Researcher: This site on bacterial ATP phosphoribosyltransferase mixes greasy side chains with charged and polar ones, so a nanobody has to cover the first kind without leaving the second short of partners.

The target sequence: MLARRIQSVQQAQERKYIVFHAPKSALERIAQKLPGAESPTILPLPGSSDKVAVHVVSSERVFWNTLETIQELGASSILVLPIEKMLE

The starting nanobody: QVQLQESGGGLVQAGGSLRLSCAASGRIPNNLIMGWFRQAPGKEREFVAAVRWSVGTTYNADSVKGRFTISRDNAKNTVSLQMNSLKPEDTAVYYCAARTGLRMVTDEYDYWGQGTQVTVSS

A model of the two together, with the target as the first chain:
Amino acid sequence: MLARRIQSVQQAQERKYIVFHAPKSALERIAQKLPGAESPTILPLPGSSDKVAVHVVSSERVFWNTLETIQELGASSILVLPIEKMLE
Amino acid sequence: QVQLQESGGGLVQAGGSLRLSCAASGRIPNNLIMGWFRQAPGKEREFVAAVRWSVGTTYNADSVKGRFTISRDNAKNTVSLQMNSLKPEDTAVYYCAARTGLRMVTDEYDYWGQGTQVTVSS
Repeated sequence: MLARRIQSVQQAQERKYIVFHAPKSALERIAQKLPGAESPTILPLPGSSDKVAVHVVSSERVFWNTLETIQELGASSILVLPIEKMLE
Repeated sequence: QVQLQESGGGLVQAGGSLRLSCAASGRIPNNLIMGWFRQAPGKEREFVAAVRWSVGTTYNADSVKGRFTISRDNAKNTVSLQMNSLKPEDTAVYYCAARTGLRMVTDEYDYWGQGTQVTVSS
């Protein structure tokens, strides 16, 4: 049915912008739980020698369990934002 | 596009040391990860070590932890692998590889060098 095809296309094309803080030492463990993470920006945080801000575009769905998992691994200040427009 | 050239391979006695170097050229993105893989005869290629270009964090496979050290020189666009306490089991072709992304430990590297032979004799 056409409605299911539209829904499937919308779900497959849905991308989110994920922002979080993390210790440098946790980045790889966190990255392994974000298999669709693309186009990372990693920025040192002022006043901290061991923490960074991480911005990624997720090419895959981001489940609540995924967010809880990366929080347990050391991610904090986690935001999941819709992308209104994206020009590459 | 990133182009990679390895150097520094050769023959060394067990317990010895070697330093591999990988020069990156072309268009080098800020979010690059550079690393080393190795492939012994009859075995699958395995991840050895990697470094994040932007923040300098590194990761070493368990099999080489404590013996190999990866380092970067952003001014020279090079990555080095210092290999100490070499064992015959380290004999392999070592490949420099690069990717963009967040995850360092993955087989999904986009750019590959030609490989350099490391042979550890007993």

How do they meet?

Modeller: All structures and binding outcomes here are computed, and none is measured. Numbering runs sequentially along each chain, with no antibody scheme. The binder's CDR2 and CDR3 lie against a target helix carrying Lys24, Leu27, Glu28, Ala31 and Gln32, while CDR1 meets Pro40 in a target loop. Each variant is compared with the parent sequence, the best design up to that point.

Researcher: What happens with binder Leu102 to Arg, in CDR3?

Modeller: It is a large predicted loss. Leu102 rests against the target's Ala31, Ala37 and Pro40, whereas the variant cannot be placed reliably. Those nonpolar neighbors probably offer nothing to compensate a buried charge.

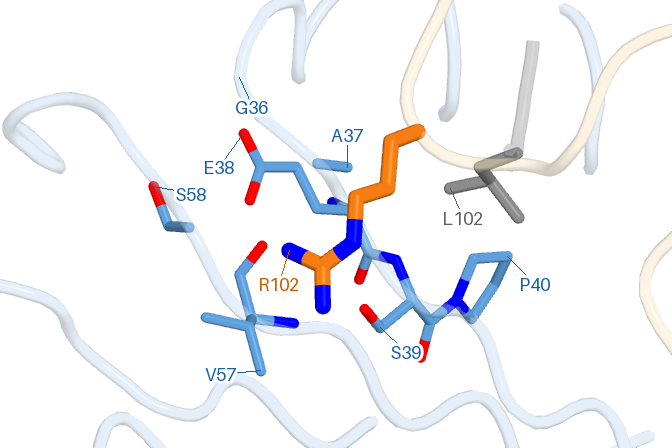
Leu102 to Arg, overlaid on the parent pose near target Ala37, Ser39 and Pro40, with the old side chain gray, the new one orange and target residues blue. These views use one predicted model apiece and draw its polar contacts as dashes; some don't hold up in repeat predictions, and the text doesn't count them.

Researcher: And Val55 to Phe in CDR2, with Leu102 to Ile?

Modeller: The pair ranks far worse. Val55 normally touches target Ile42, but the variant has no dependable binding position. Both mutations stay hydrophobic, so shape may be the trouble, though neither can be singled out.

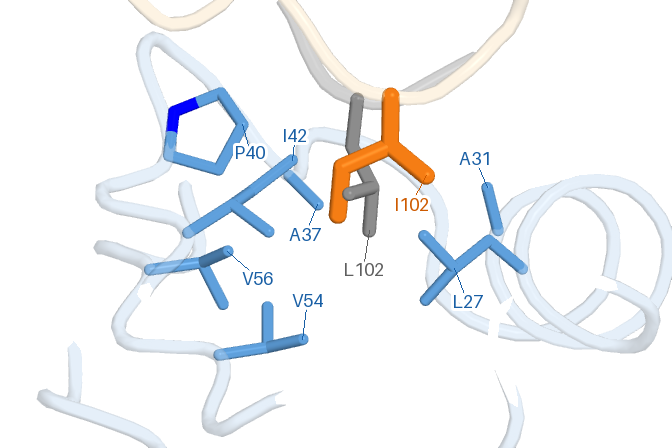
Leu102 to Ile among target Ala31, Ala37 and Pro40.

Researcher: What about Ser54 to Gln with Arg103 to Tyr?

Modeller: Predicted affinity decreases sharply. Binder Ser54 only grazes target Ile42, while Arg103 lies along Ala31 and Gln32 of the helix. Replacing Arg103 disturbs more existing contact, but with the new pose uncertain, either mutation could be responsible.

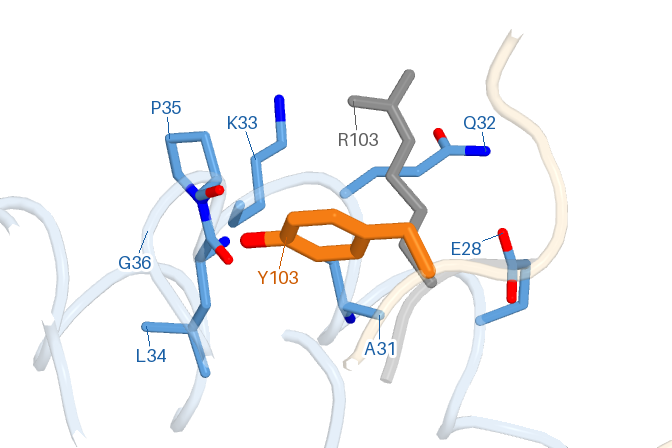
Arg103 to Tyr, overlaid on the parent pose near target Ala31, Gln32 and Pro35.

Researcher: Suppose we combine Asn31 to Ile, Arg52 to Tyr and Gly101 to Leu.

Modeller: That is computed to be highly unfavorable, with no settled pose. Ile cannot make Asn31's hydrogen bond to the backbone of target Pro40, and Tyr cannot make Arg52's salt bridge with target Glu28. Leu also adds bulk where Gly101 just brushes Pro40. Any of these could matter.

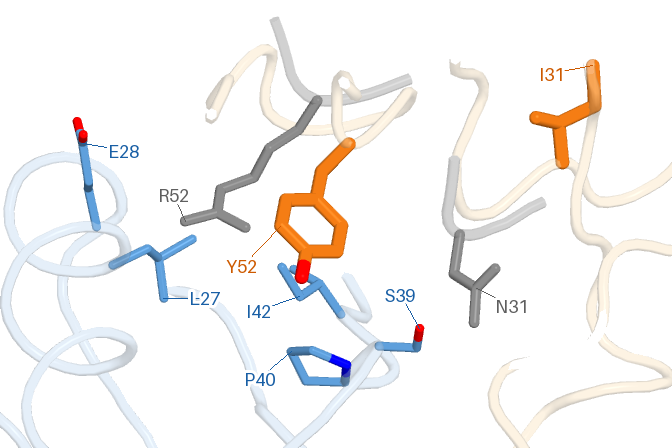
Arg52 to Tyr and Asn31 to Ile near target Leu27, Glu28 and Pro40.

Researcher: How about Asn31 to Val, Arg52 to Leu and Val105 to Ala?

Modeller: They are predicted to diminish binding greatly. The same polar groups disappear, and Ala shortens a binder side chain that leans on target Glu28. Val105's backbone hydrogen bond to Glu28 could in principle survive, but the modelled complex is too uncertain to tell.

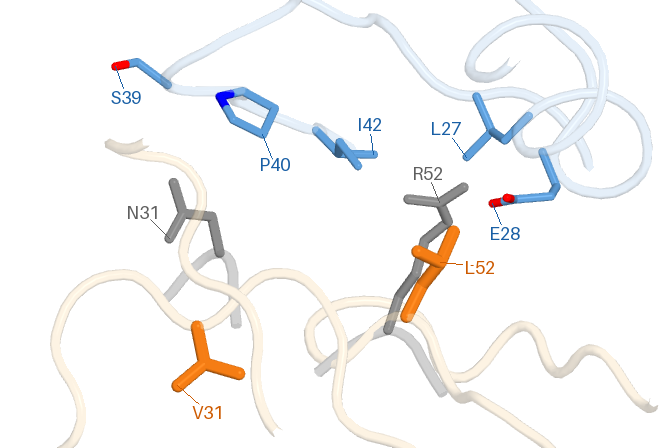
Arg52 to Leu and Asn31 to Val, overlaid on the parent pose near target Glu28 and Pro40.

Researcher: What of Thr57 to Ile with Leu102 to Ser?

Modeller: This variant ranks much worse. Binder Thr57 sits against target Lys24, and no trustworthy arrangement emerges for its replacement. I suspect Ser102, which is small and polar where Leu covered a nonpolar patch, but the pair does not isolate it.

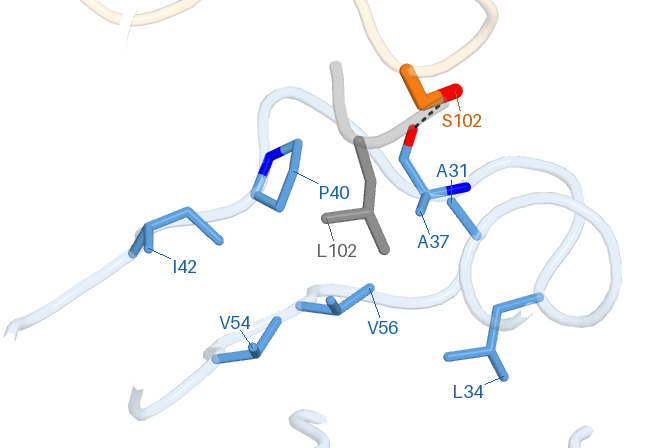
Leu102 to Ser near target Ala31, Ala37 and Pro40.

Researcher: And Leu102 to Phe alone?

Modeller: That is a predicted gain. The ring keeps the contacts with target Ala31, Ala37 and Pro40, and reaches Leu27 on the helix and Phe20, Ile42, Val54 and Val56 on the strands. It seems to fill a hydrophobic pocket that Leu only caps. Binder Arg103 also picks up target Pro35, although Asn31 loses its hydrogen bond. This becomes the parent sequence.

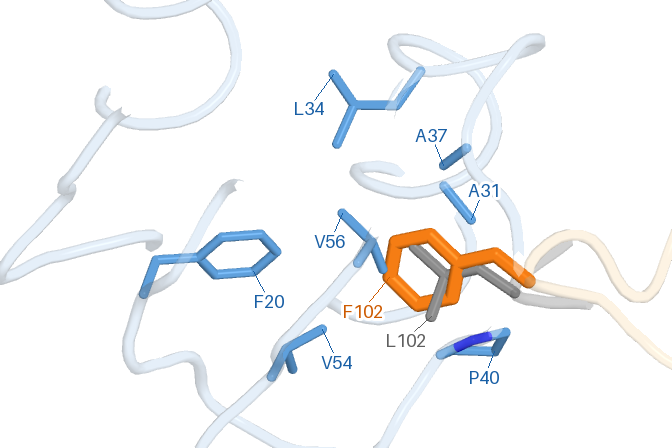
Leu102 to Phe among target Phe20, Ala31, Val54 and Val56.

Researcher: From there, what do Phe102 to Leu, Arg103 to Ile and Met104 to Phe do?

Modeller: Predicted affinity decreases steeply, and the docking becomes unreliable. The pocket loses its ring, while the binder residues touching target Gln32, Pro35 and Glu28 are reshaped. Leu102 supported a pose in the starting design, so the other mutations probably contribute.

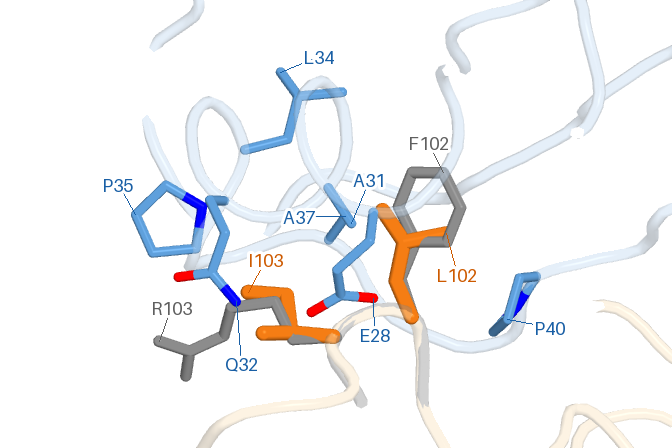
Phe102 to Leu and Arg103 to Ile, overlaid on the parent pose near target Ala31, Gln32 and Pro40.

Researcher: What about Thr106 to Asn, further along CDR3?

Modeller: It ranks worse. Neither residue holds a steady contact with the target here, but neighboring binder Val105 loses its packing against target Glu28 and a backbone hydrogen bond to Gln32. The effect may be indirect, through a shift in the loop.

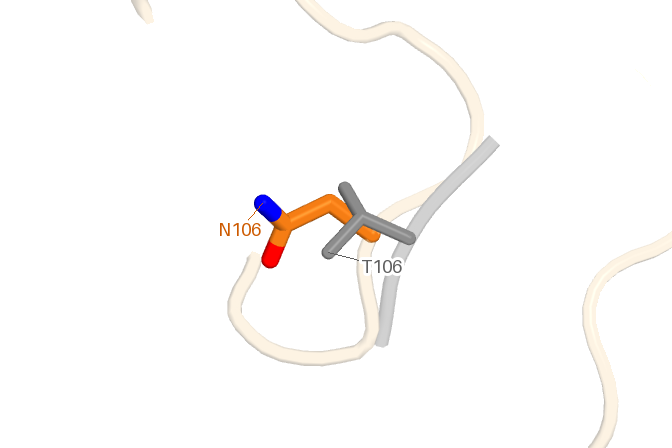
Thr106 to Asn, with no target residue near enough to be drawn.

Researcher: And Arg103 to Gly?

Modeller: By itself, that is a large predicted loss. Gly removes the side chain spanning target Ala31, Gln32 and Pro35, and no convincing pose remains. Arg103 makes no salt bridge in the parent sequence, so its value may lie in its long reach. Gly may also loosen the loop beside Phe102.

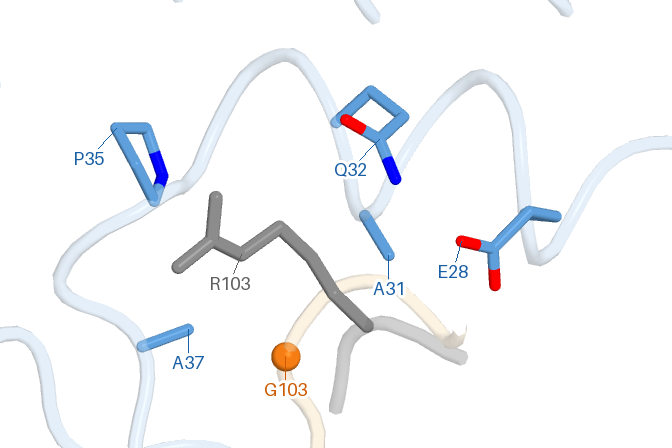
Arg103 to Gly, overlaid on the parent pose near target Ala31, Gln32 and Pro35.

Researcher: How does Ser54 to Lys with Phe102 to Tyr fare?

Modeller: It is computed to be strongly unfavorable, and its placement is unresolved. Tyr would bring a hydroxyl into the greasy pocket that Phe occupies, while Lys adds charge near target Ile42. Both are plausible costs that this variant cannot separate.

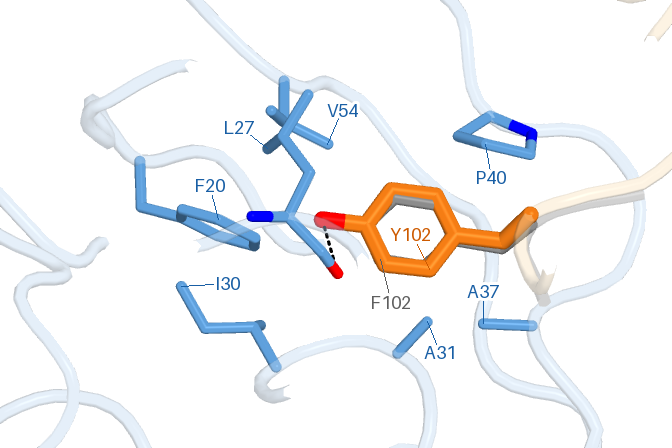
Phe102 to Tyr near target Phe20, Leu27 and Val54.

Researcher: What about Arg52 to Leu with Thr57 to Gln, both in CDR2?

Modeller: They are predicted to diminish binding. Leu52 still touches target Ile42 but gives up Leu27 and the Glu28 salt bridge, while Gln57 stays against Lys24. Binder Val55 gains target Lys24 and Phe102 gains Ile30, but Arg103 leaves Pro35. The missing charge pair may contribute, though it is not the only difference.

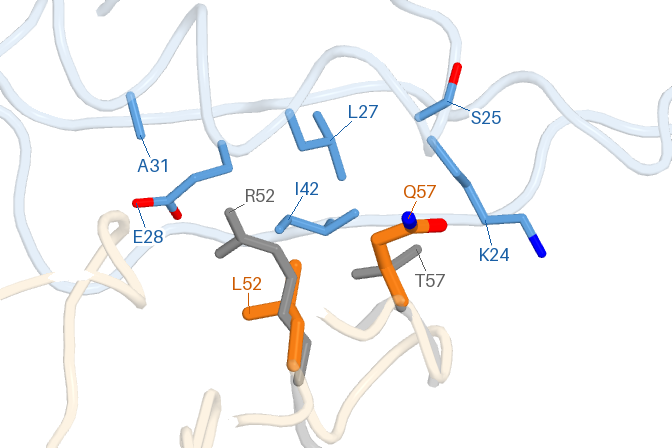
Arg52 to Leu and Thr57 to Gln near target Lys24, Leu27 and Glu28.

Researcher: And Phe102 to Ile alone?

Modeller: It ranks far worse, with no credible pose replacing the ring's pocket contacts. Since Leu can hold a pose here, being hydrophobic is apparently not enough. Ile branches next to the backbone, which may suit the loop or the pocket entrance poorly.

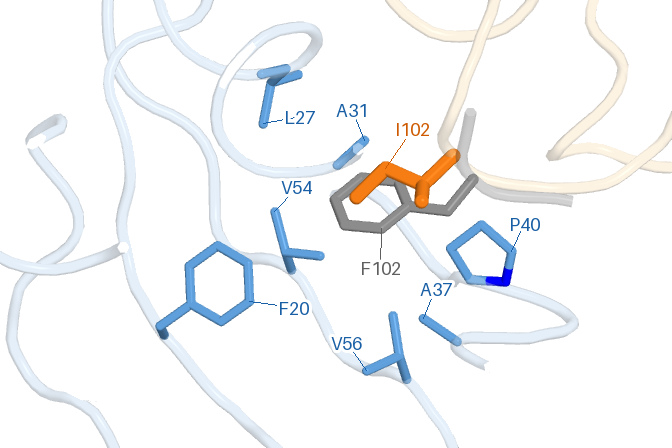
Phe102 to Ile among target Phe20, Ala31, Val54 and Val56.

Researcher: What comes of Asn31 to Asp with Thr57 to Ile?

Modeller: Predicted affinity increases. Binder residue 31 trades contact with target Pro40 for a hydrogen bond to Ser39, whose hydroxyl suits a carboxylate. Ile57 keeps the Lys24 contact, perhaps favoring that side chain's hydrocarbon stretch. Yet binder Arg52 loses Leu27 and its salt bridge, and Phe102 loses Ile42, so the contacts explain the result only partly. Both mutations enter the parent sequence, with neither credited alone.

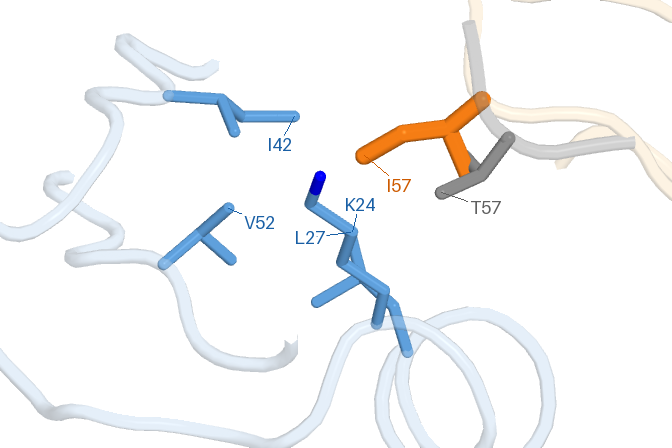
Thr57 to Ile near target Lys24, Leu27 and Ile42.

Researcher: And Pro29 to Ser, Met104 to Ile and Thr106 to Asn together?

Modeller: The combination is predicted to boost binding. Binder Asn106 now lies against target Gln32 and hydrogen bonds to it, a natural pairing of amides. Ile104 keeps Met's packing and backbone hydrogen bond with Glu28, and CDR1 position 29 has no lasting target contact either way. Binder Asp31 meets Pro40, and Arg52 leaves Ile42 to recover Leu27 and the salt bridge. Asn106 alone ranked worse in an earlier parent sequence, so its value may depend on context. All three are carried forward.

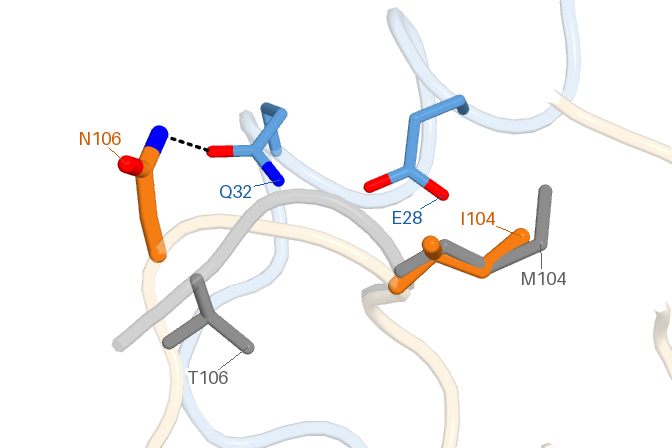
Met104 to Ile and Thr106 to Asn beside target Glu28 and Gln32.

Researcher: What about Phe102 to Leu with Ile104 to Val?

Modeller: That is a predicted loss. Leu102 retains target Ala31, Ala37 and Pro40 but misses Leu27, Val54 and Val56, while Val104 preserves the Glu28 contacts. Binder Asn106 loses its hydrogen bond. Binder Asn30 newly meets target Thr41 and the Ile42 backbone, and Arg52 regains Ile42, apparently without compensating. The emptier pocket is the likely cause, consistent with the earlier comparison of Leu and Phe.

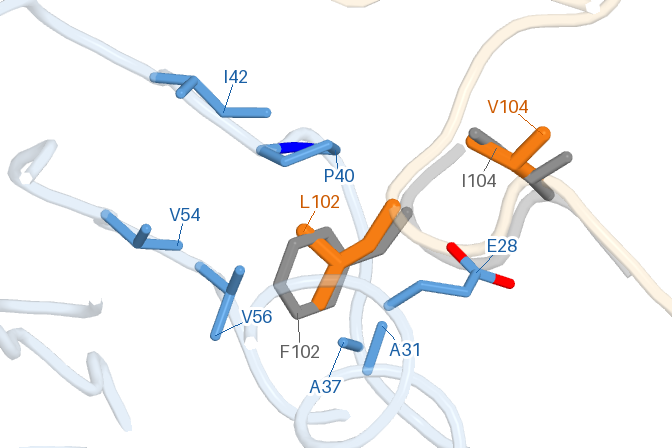
Phe102 to Leu and Ile104 to Val near target Glu28, Ala31 and Val54.

Researcher: And Ile57 to Val, Tyr59 to Gln and Arg103 to Tyr?

Modeller: This set ranks much worse and yields no reliable complex. It shrinks the binder side chains against target Lys24 and Glu28 and replaces the one reaching Pro35. Every variant lacking Arg103 fares badly in the predictions, though only the Gly mutation isolates that position.

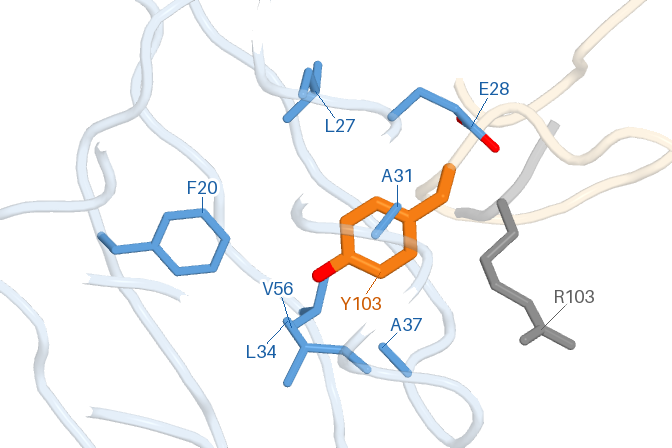
Arg103 to Tyr, overlaid on the parent pose near target Leu27, Glu28 and Ala31.

Researcher: Which design is best overall?

Modeller: The one carrying Pro29 to Ser, Asn31 to Asp, Thr57 to Ile, Leu102 to Phe, Met104 to Ile and Thr106 to Asn. It ranks far better than the start, with a confidently modelled interface.

Its sequence: QVQLQESGGGLVQAGGSLRLSCAASGRISNDLIMGWFRQAPGKEREFVAAVRWSVGITYNADSVKGRFTISRDNAKNTVSLQMNSLKPEDTAVYYCAARTGFRIVNDEYDYWGQGTQVTVSS

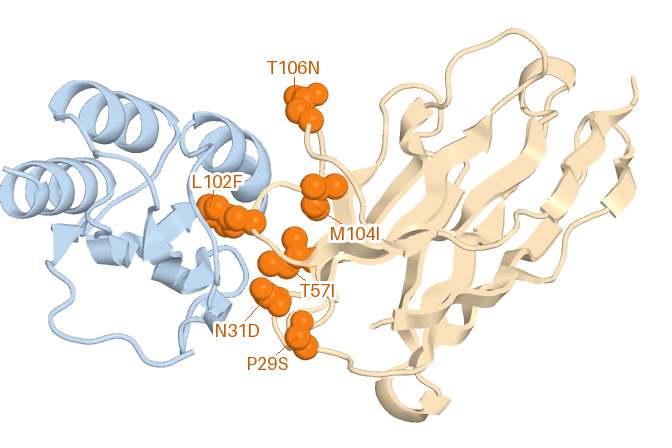
The whole final complex, with the target pale blue, the binder pale orange and side chains that differ from the start as orange spheres.

Researcher: So what does this target want from a binder?

Modeller: The predictions most clearly favor Phe at binder position 102, filling the pocket of target Leu27, Ala31, Ala37, Pro40, Val54 and Val56, with the long Arg103 beside it covering Ala31, Gln32 and Pro35. Target Glu28 is held by the backbones of binder Ile104 and Val105, packing from those residues and Tyr59, and an Arg52 salt bridge, although one predicted gain comes without that bridge.

At the edges, the favored design sets binder Val55 against target Ile42, Ile57 against Lys24, Asp31 against Pro40 and Asn106 against Gln32. The last three arrive in combinations, so their separate worth is less certain. The predictions argue against charge or branching next to the backbone at 102, more tentatively against a hydroxyl there, and against removing the side chain at 103.